The nanobody covered a patch of a Paracoccus thioesterase superfamily protein made of exposed strands, the end of a helix and the neighbouring loops. This surface offered charged side chains of both signs, along with backbone groups free to form hydrogen bonds. All structures and binding effects described here were computed, and none was measured.

Target sequence: MTDPTSRDTLEQNWQPIARPGFNELIGPIEFRDDPDGIRFRFLAEAKHRNSRGVVHGGMLMSFADTALGTTIRKGRASRVQATVQLELHFVRPAPMDGFIEMHCRIIRETRNLAFADGDILADGEIVAMARGVWKVLVSKSD

Starting nanobody (VHH): QVQLQESGGGLVQPGGSLRLSCAASGTIFSSNSMGWYRQAPGKERELVASIFGDDSTDYAESVEGRFTISRDNVKNTLYLQMNSLKPEDTAMYYCRDLRTGSWGQGTQVTVSS

Co-folded model of the target and the binder:
């Protein structure tokens, strides 16, 4: 059995976020668990393009929501959560035809709230900065 | 740079107990969320328990009532007390700093007769 913290295995093992609906439509959005943190990416394709020929700001917002939300969810057992607030600062155009990546950090969590931020990068350059708040809800499946 | 080192794993009979420890360095402390995860052969890594900045806790259904997460902020050490162990608990156990997502190297727990 391969050690999941092995550098070679983690770097080669991008996995899709398997959520139906909107994320399927805009995806695949993928994640990889590295020893020093979780990484997210998507390949910028024609469906993500705005009228100016770069990645649509709405796609970057959706990517951030998914990446930060997934990061929070991975630290909690079977709980439903909702985005309360998400803001982005768009600082550079995000180019087409390459991977857009995100590094996520949880600033603080309590029982019912999570505060998180992260940078969205293209080719190592920050294209947007994201920050938000999530509410953790009790699952109805009880 | 965050470094996490697990210890306390081993071979134990069903119904037995183990206490896992995770020594943290390069990270701080009482307000950080921390978690224990496990990965059984052929399965995805899954959350076992988390402790958050307000010291509230969260447990996977499969371990609730049997496992207890706790921490010692003076020693920067995370603990997992595992009681009433079952063969299904056999896995590599990892601690994680939930703020950065950094992982430890893991400690093996094997529950078999």
């Amino acid at each position: 059995m391969t050690d999941p913290t092995s550098r070679d295995t983690l770097e080669q093992n991008w996995q899709p976020i398997a959520r139906p609906g909107f994320n399927e439509l805009i995806g695949p959005i993928e994640f990889r668990d590295d020893p020093d943190g979780i990484r997210f990416r998507f390949l910028a394709e024609a469906k993500h393009r705005n009228s100016r020929g770069v990645v649509h700001g709405g796609m970057l917002m959706s990517f951030a929501d998914t990446a930060l939300g997934t990061t929070i969810r991975k630290g909690r057992a079977s709980r439903v959560q909702a985005t309360v607030q998400l803001e982005l600062h768009f600082v550079r155009p995000a180019p087409m035809d390459g991977f857009i990546e995100m590094h996520c950090r949880i600033i603080r969590e309590t029982r019912n709230l999570a505060f998180a931020d992260g940078d969205i990068l293209a080719d190592g350059e920050i294209v947007a900065m994201a920050r938000g708040v999530w509410k953790v809800l009790v699952s109805k499946s009880d | 740079q965050v470094q996490l080192q697990e210890s306390g794993g081993g071979l134990v009979q069903p119904g037995g107990s183990l206490r896992l420890s995770c020594a943290a360095s390069g990270t701080i402390f009482s307000s950080n969320s921390m978690g224990w995860y496990r990965q059984a052969p052929g399965k995805e890594r899954e959350l076992v328990a988390s402790i958050f900045g307000d010291d509230s806790t969260d447990y996977a259904e499969s371990v609730e009532g049997r496992f207890t997460i706790s921490r010692d902020n003076v020693k920067n050490t995370l603990y997992l007390q595992m009681n009433s162990l079952k063969p299904e608990d056999t896995a590599m156990y990892y601690c994680r700093d939930l703020r950065t997502g950094s992982w430890g190297q893991g400690t093996q727990v094997t529950v078999s007769s």

Residues are numbered sequentially along each chain, without an antibody numbering scheme. At the start, the binder's CDR2 lay across target residues 75–79 and 109–111, while Ser33 of CDR1 hydrogen-bonded to target Glu109. CDR3 reached target Asp33, Gly75 and Ile106, and framework residues met target Pro4, Pro35 and the loop around Gly75. Each mutant was compared with the incumbent, the best design up to that point.

Asp54→Glu + Ser56→Glu gave much lower predicted affinity. In the binder's CDR2, Asp54 had rested on target Thr110, and both original residues had hydrogen-bonded to the backbone of target Arg111. The mutant had no reliable pose. Longer side chains may have overshot those close backbone contacts, though the swaps could not be judged separately.

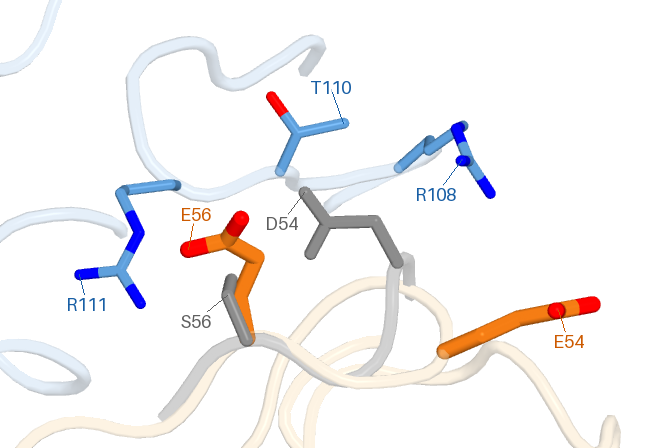
Asp54→Glu + Ser56→Glu overlaid on the incumbent's pose near target Arg108, Thr110 and Arg111, with old side chains gray, new ones orange and target residues blue. Throughout, dashed lines are the polar contacts of just the one model drawn; the text goes by what most predictions agree on, which may be fewer bonds.

With Asp58→Lys, also in CDR2, predicted affinity fell sharply. The aspartate had formed a salt bridge with target Arg79 and a hydrogen bond to the backbone of target Ala77. No convincing complex emerged with lysine, which probably put an unwelcome positive charge beside an arginine-rich loop.

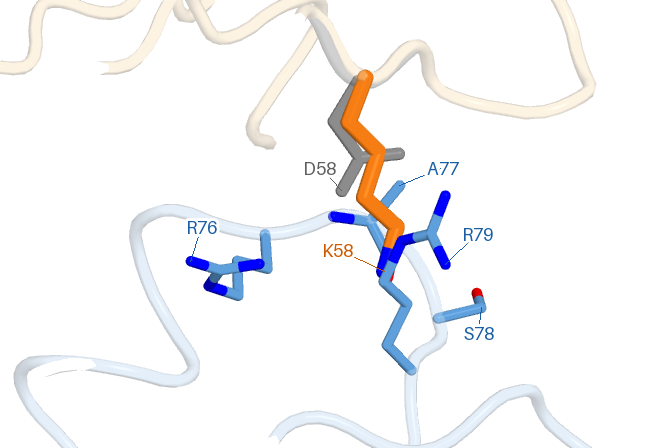
Asp58→Lys overlaid on the incumbent's pose beside target Arg76, Ala77, Ser78 and Arg79.

Thr57→Ser + Arg99→Met lowered predicted affinity. Binder Thr57 had only grazed target Arg111, while Arg99 in CDR3 had made a backbone-to-backbone hydrogen bond with target Ile106, despite lying near the like charge of target Arg105. Removing that apparent repulsion brought no net gain in this pair. The mutant's placement was uncertain, leaving the cause unresolved.

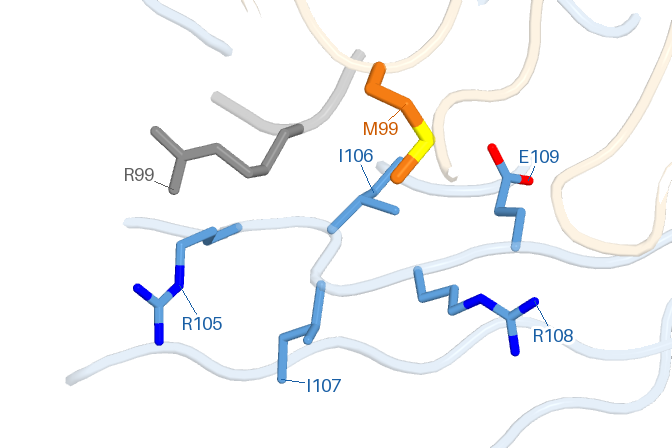
Arg99→Met beside the target strand from Arg105 to Glu109.

Predicted affinity was far lower for Ser31→Asn + Asp54→Gly. Ser31 in CDR1 had made only a glancing contact with target Arg108, whereas binder Asp54 had engaged target Thr110 and Arg111. The mutant could not be placed with confidence. Glycine removed the side chain behind those contacts and may have loosened CDR2, but a cost from Asn31 could not be excluded.

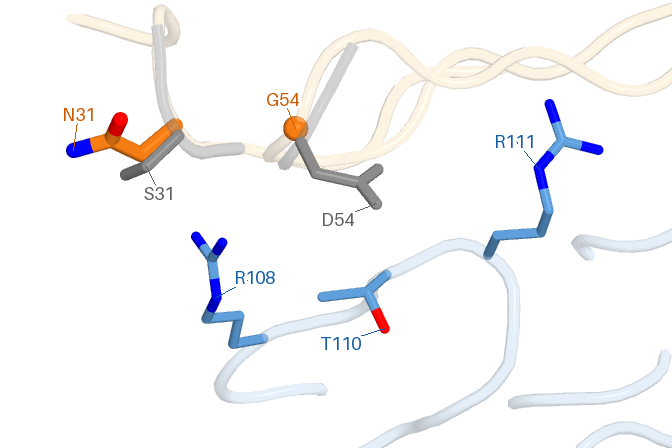
Ser31→Asn + Asp54→Gly overlaid on the incumbent's pose near target Arg108, Thr110 and Arg111.

Asp58→Glu raised predicted affinity and became the incumbent. The binder's carboxylate kept its hydrogen bond to the backbone of target Ala77, but changed salt-bridge partner from target Arg79 to Arg76. Elsewhere, binder Arg99 came to rest against target Arg105. Set beside the lysine result, this suggested that the site suited a negative charge, and that one extra methylene gave it a more useful reach.

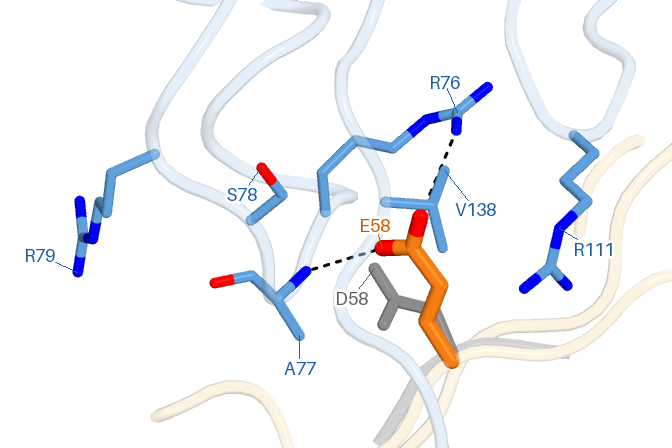
Asp58→Glu with target Arg76, Ala77, Ser78, Arg79, Arg111 and Val138.

Gly53→Ser + Leu98→Arg, made on the Glu58 design, had higher predicted affinity and was carried forward. Ser53 in CDR2 kept the glycine's backbone pairing with target Glu109, added a side-chain hydrogen bond to that residue's backbone and leaned on target Arg108. In CDR3, Leu98 had simply lain against target Gly75. Arg98 instead formed a salt bridge with target Glu109, hydrogen-bonded to the backbone of target Ile72 and Lys74, and pressed against target Arg76 and Ile106.

Carbonyls at the end of a helix are natural partners for arginine, which may have helped offset the like charge of target Arg76. Binder Tyr37 also shifted its hydrogen bond from target Lys74 to Gly75, while binder Ser50 and Asp54 lost theirs to the target backbone. Both swaps added contacts, and neither was tested alone.

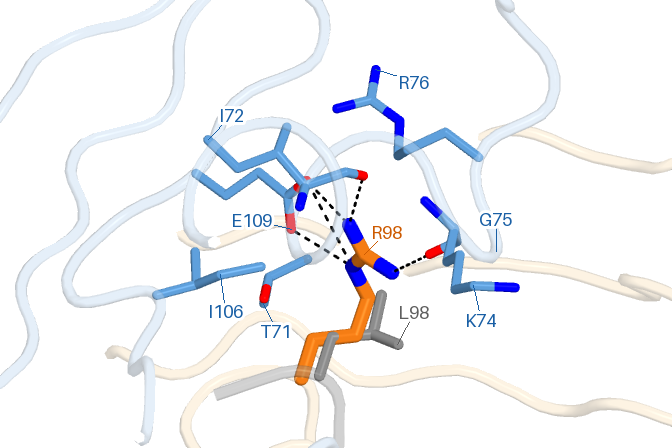
Leu98→Arg among target Thr71, Ile72, Lys74, Gly75, Arg76, Ile106 and Glu109.

For Glu58→Leu + Arg96→Lys, predicted affinity dropped steeply. Leucine could supply neither Glu58's salt bridge to target Arg76 nor its hydrogen bond to target Ala77. Arg96 in CDR3, originally paired with target Asp33, by now only brushed target Ile38 and Lys74. No dependable pose was found. Losing the acid was a plausible cause, although Lys96 may have contributed.

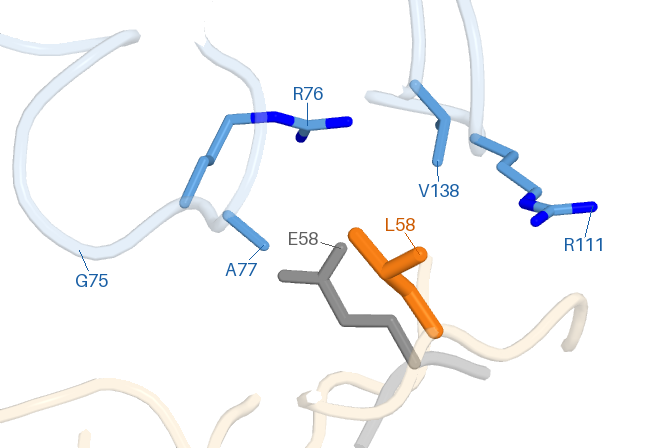
Glu58→Leu near target Gly75, Arg76, Ala77, Arg111 and Val138.

Gly101→Tyr came out lower in predicted affinity. This CDR3 glycine had skimmed target residues 34–37, and the tyrosine settled against target Asp36 and Gly37. However, binder Arg99 lost its backbone hydrogen bond with target Ile106, and binder Trp103 lost its hydrogen bond to target Asp33. The ring seemed to gain local contact by displacing its neighbours.

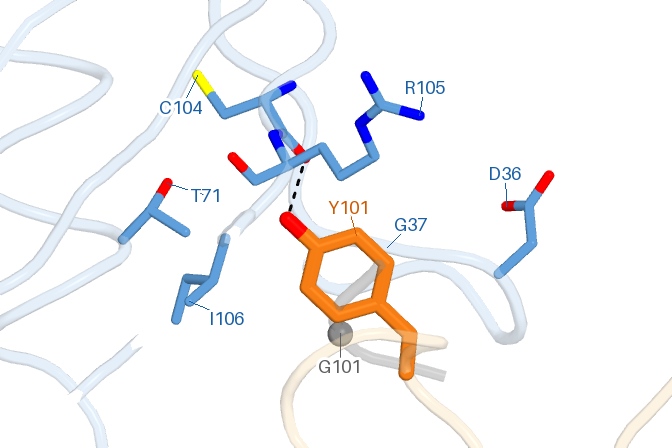
Gly101→Tyr with target Asp36, Gly37, Thr71, Cys104, Arg105 and Ile106.

Ser56→Arg + Ser102→Gly produced a large fall in predicted affinity. Both binder serines had been peripheral, Ser56 beside target Arg111 and Ser102 beside target residues 35–37. The mutant had no trustworthy pose, and such light contacts did little to explain the loss. Crowding or repulsion at target Arg111 was possible, as was a more flexible CDR3.

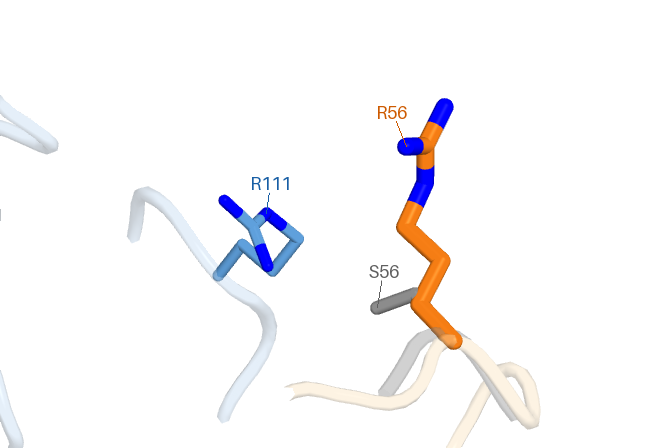
Ser56→Arg overlaid on the incumbent's pose next to target Arg111.

Asp54→Pro left predicted affinity much lower. The binder's aspartate had still been resting on target Thr110, and the mutant's position on the target was unresolved. Proline restricts the backbone and lacks an amide hydrogen, so it may have distorted the CDR2 turn. A need to preserve that turn would also fit the earlier mutants containing Glu54 or Gly54.

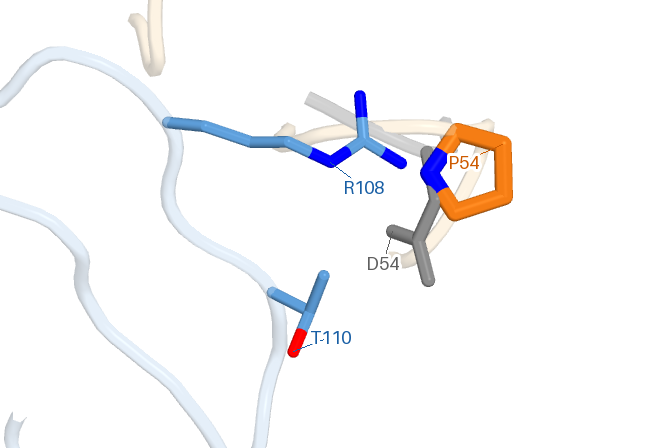
Asp54→Pro overlaid on the incumbent's pose near target Arg108 and Thr110.

Predicted affinity declined with Phe52→Tyr + Gly101→Ser. The new CDR2 ring lay against the same target residues as the old one, Arg76, Glu109, Thr110 and Arg111, and binder Ser101 remained marginal. Yet binder Glu58 lost its salt bridge and hydrogen bond, and binder Arg98 no longer pressed on target Arg76. The added hydroxyl at position 52 may have disturbed the arrangement around that arginine, though Ser101 could have shared responsibility.

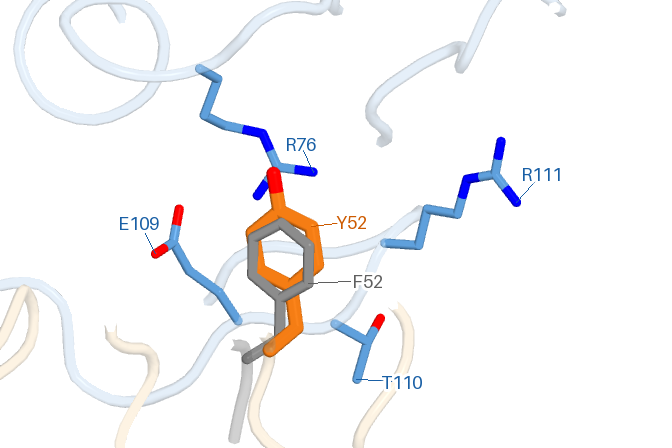
Phe52→Tyr against target Arg76, Glu109, Thr110 and Arg111.

Ser33→Thr + Arg96→Ile was far lower in predicted affinity. Binder Ser33 had hydrogen-bonded to target Glu109, which threonine scarcely reached, and Ile96 made no lasting contact with the target. Binder Arg98 gained contact with target Gly75 but lost its hold on target Lys74 and Arg76, while binder Arg99 lost its backbone bond to target Ile106. Threonine's methyl may have misdirected its hydroxyl, or Arg96 may have been supporting the shape of CDR3.

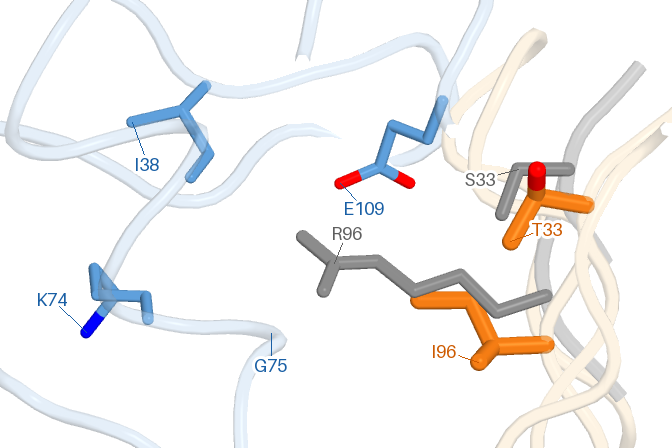
Ser33→Thr + Arg96→Ile with target Ile38, Lys74, Gly75 and Glu109.

Phe52→Asn sharply reduced predicted affinity. The binder's phenylalanine had spanned target Arg76 and residues 109–111, connecting the two stretches that CDR2 covered. With asparagine, no credible pose remained. A small polar amide probably could not replace the broad face that the ring presented to those side chains.

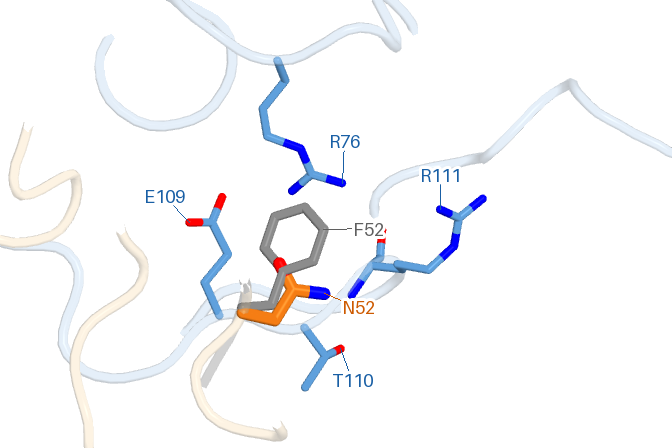
Phe52→Asn overlaid on the incumbent's pose among target Arg76, Glu109, Thr110 and Arg111.

Ser53→Asn left predicted affinity essentially unchanged, and the incumbent kept its serine. Asparagine reproduced the contact with target Arg108 and the hydrogen bonds to the backbone of target Glu109. Either small polar side chain appeared able to serve this edge of the strand.

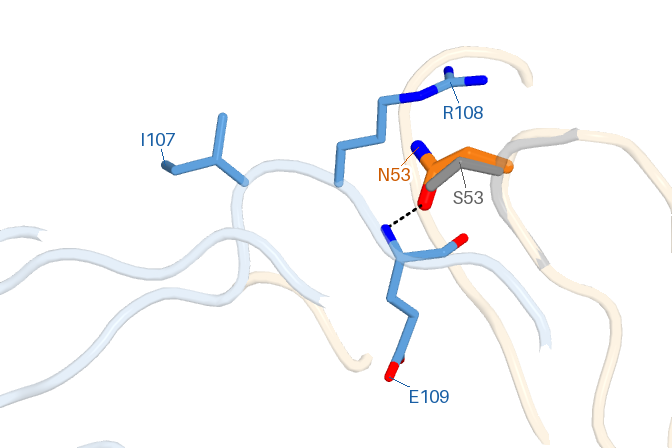
Ser53→Asn beside target Ile107, Arg108 and Glu109.

Higher predicted affinity came with Ser50→Asn + Thr57→Asn, and this CDR2 mutant became the incumbent. Ser50 had been only just in contact with target Gly75, and the longer asparagine restored the hydrogen bond to its backbone seen in the starting design. Position 57 went from a backbone hydrogen bond with target Arg111 to a faint contact. The contacts pointed to Asn50 as the likelier source of the gain, but no single swap confirmed it.

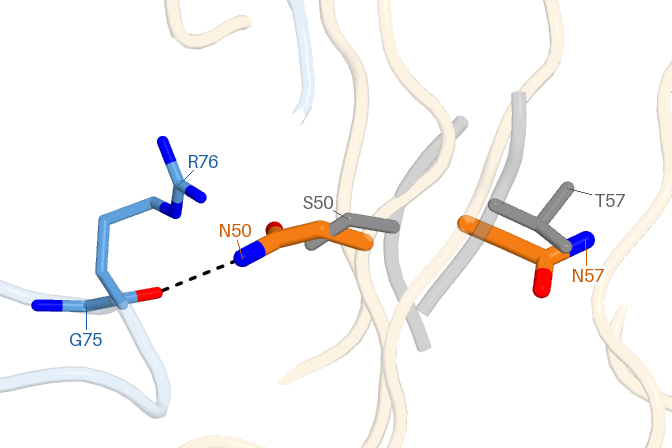
Ser50→Asn + Thr57→Asn, with target Gly75 and Arg76.

Arg99→Ile, made on that new incumbent, had lower predicted affinity. Isoleucine removed the like-charge pairing with target Arg105 and lay against target Ile106, but the backbone hydrogen bond there disappeared. Binder Arg98 also lost contact with target Ile106, and binder Trp103 lost its hydrogen bonds to target Asp33 and Pro35. New hydrogen bonds from binder Ser53 and Ser56 to target Arg108 and Arg111 apparently did not compensate. Together with the methionine mutant, this suggested that arginine seated CDR3 better than a hydrophobic residue did.

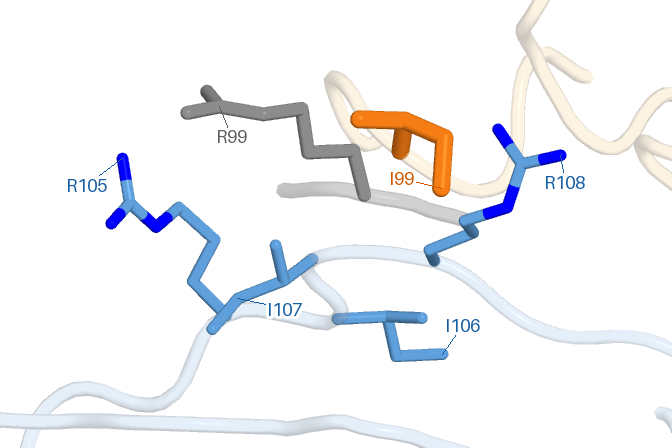
Arg99→Ile beside target Arg105, Ile106, Ile107 and Arg108.

The best design overall carried Ser50→Asn + Gly53→Ser + Thr57→Asn + Asp58→Glu + Leu98→Arg. Its predicted affinity was much higher than that of the starting nanobody, and its interface was modelled with confidence.

Final nanobody: QVQLQESGGGLVQPGGSLRLSCAASGTIFSSNSMGWYRQAPGKERELVANIFSDDSNEYAESVEGRFTISRDNVKNTLYLQMNSLKPEDTAMYYCRDRRTGSWGQGTQVTVSS

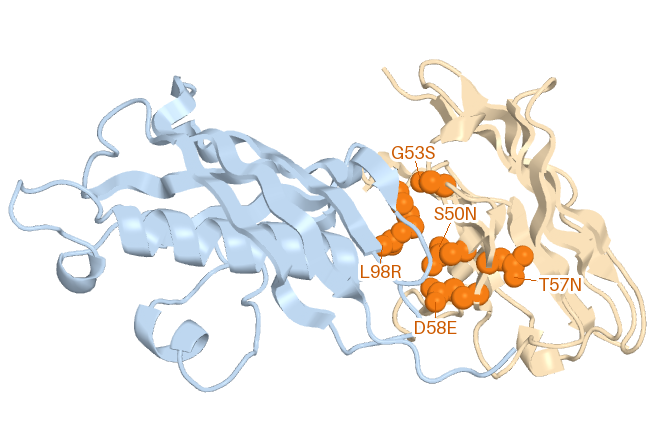
The final complex, with the target pale blue, the binder pale orange and the side chains that differ from the start as orange spheres.

The predictions favored a binder that gripped the target's 72–77 and 106–111 stretches together. The clearest preferences, supported by single swaps, were an acid at binder position 58, with glutamate best placed to reach target Arg76, and phenylalanine at 52 to span both stretches. Paired swaps supported arginine at 98, linking target Glu109 to the backbone at the helix end, and asparagine at 50, reaching target Gly75. Serine or asparagine suited position 53. Binder Ser33 against target Glu109, framework Tyr37 and Leu47 against target residues 75–77, and Trp103 against target Asp33 and Pro35 completed the interface.

The predictions also favored keeping binder Asp54, Arg99 and Gly101 and, less certainly, Ser33, Ser56 and Arg96. They argued against a positive charge at 58, a small polar residue at 52, proline at 54, a hydrophobic replacement at 99 and a bulky ring at 101. Gains came with polar side chains that reached the target's exposed backbone and charged groups, whereas new packing in CDR3 was disfavored when it cost the neighbouring hydrogen bonds.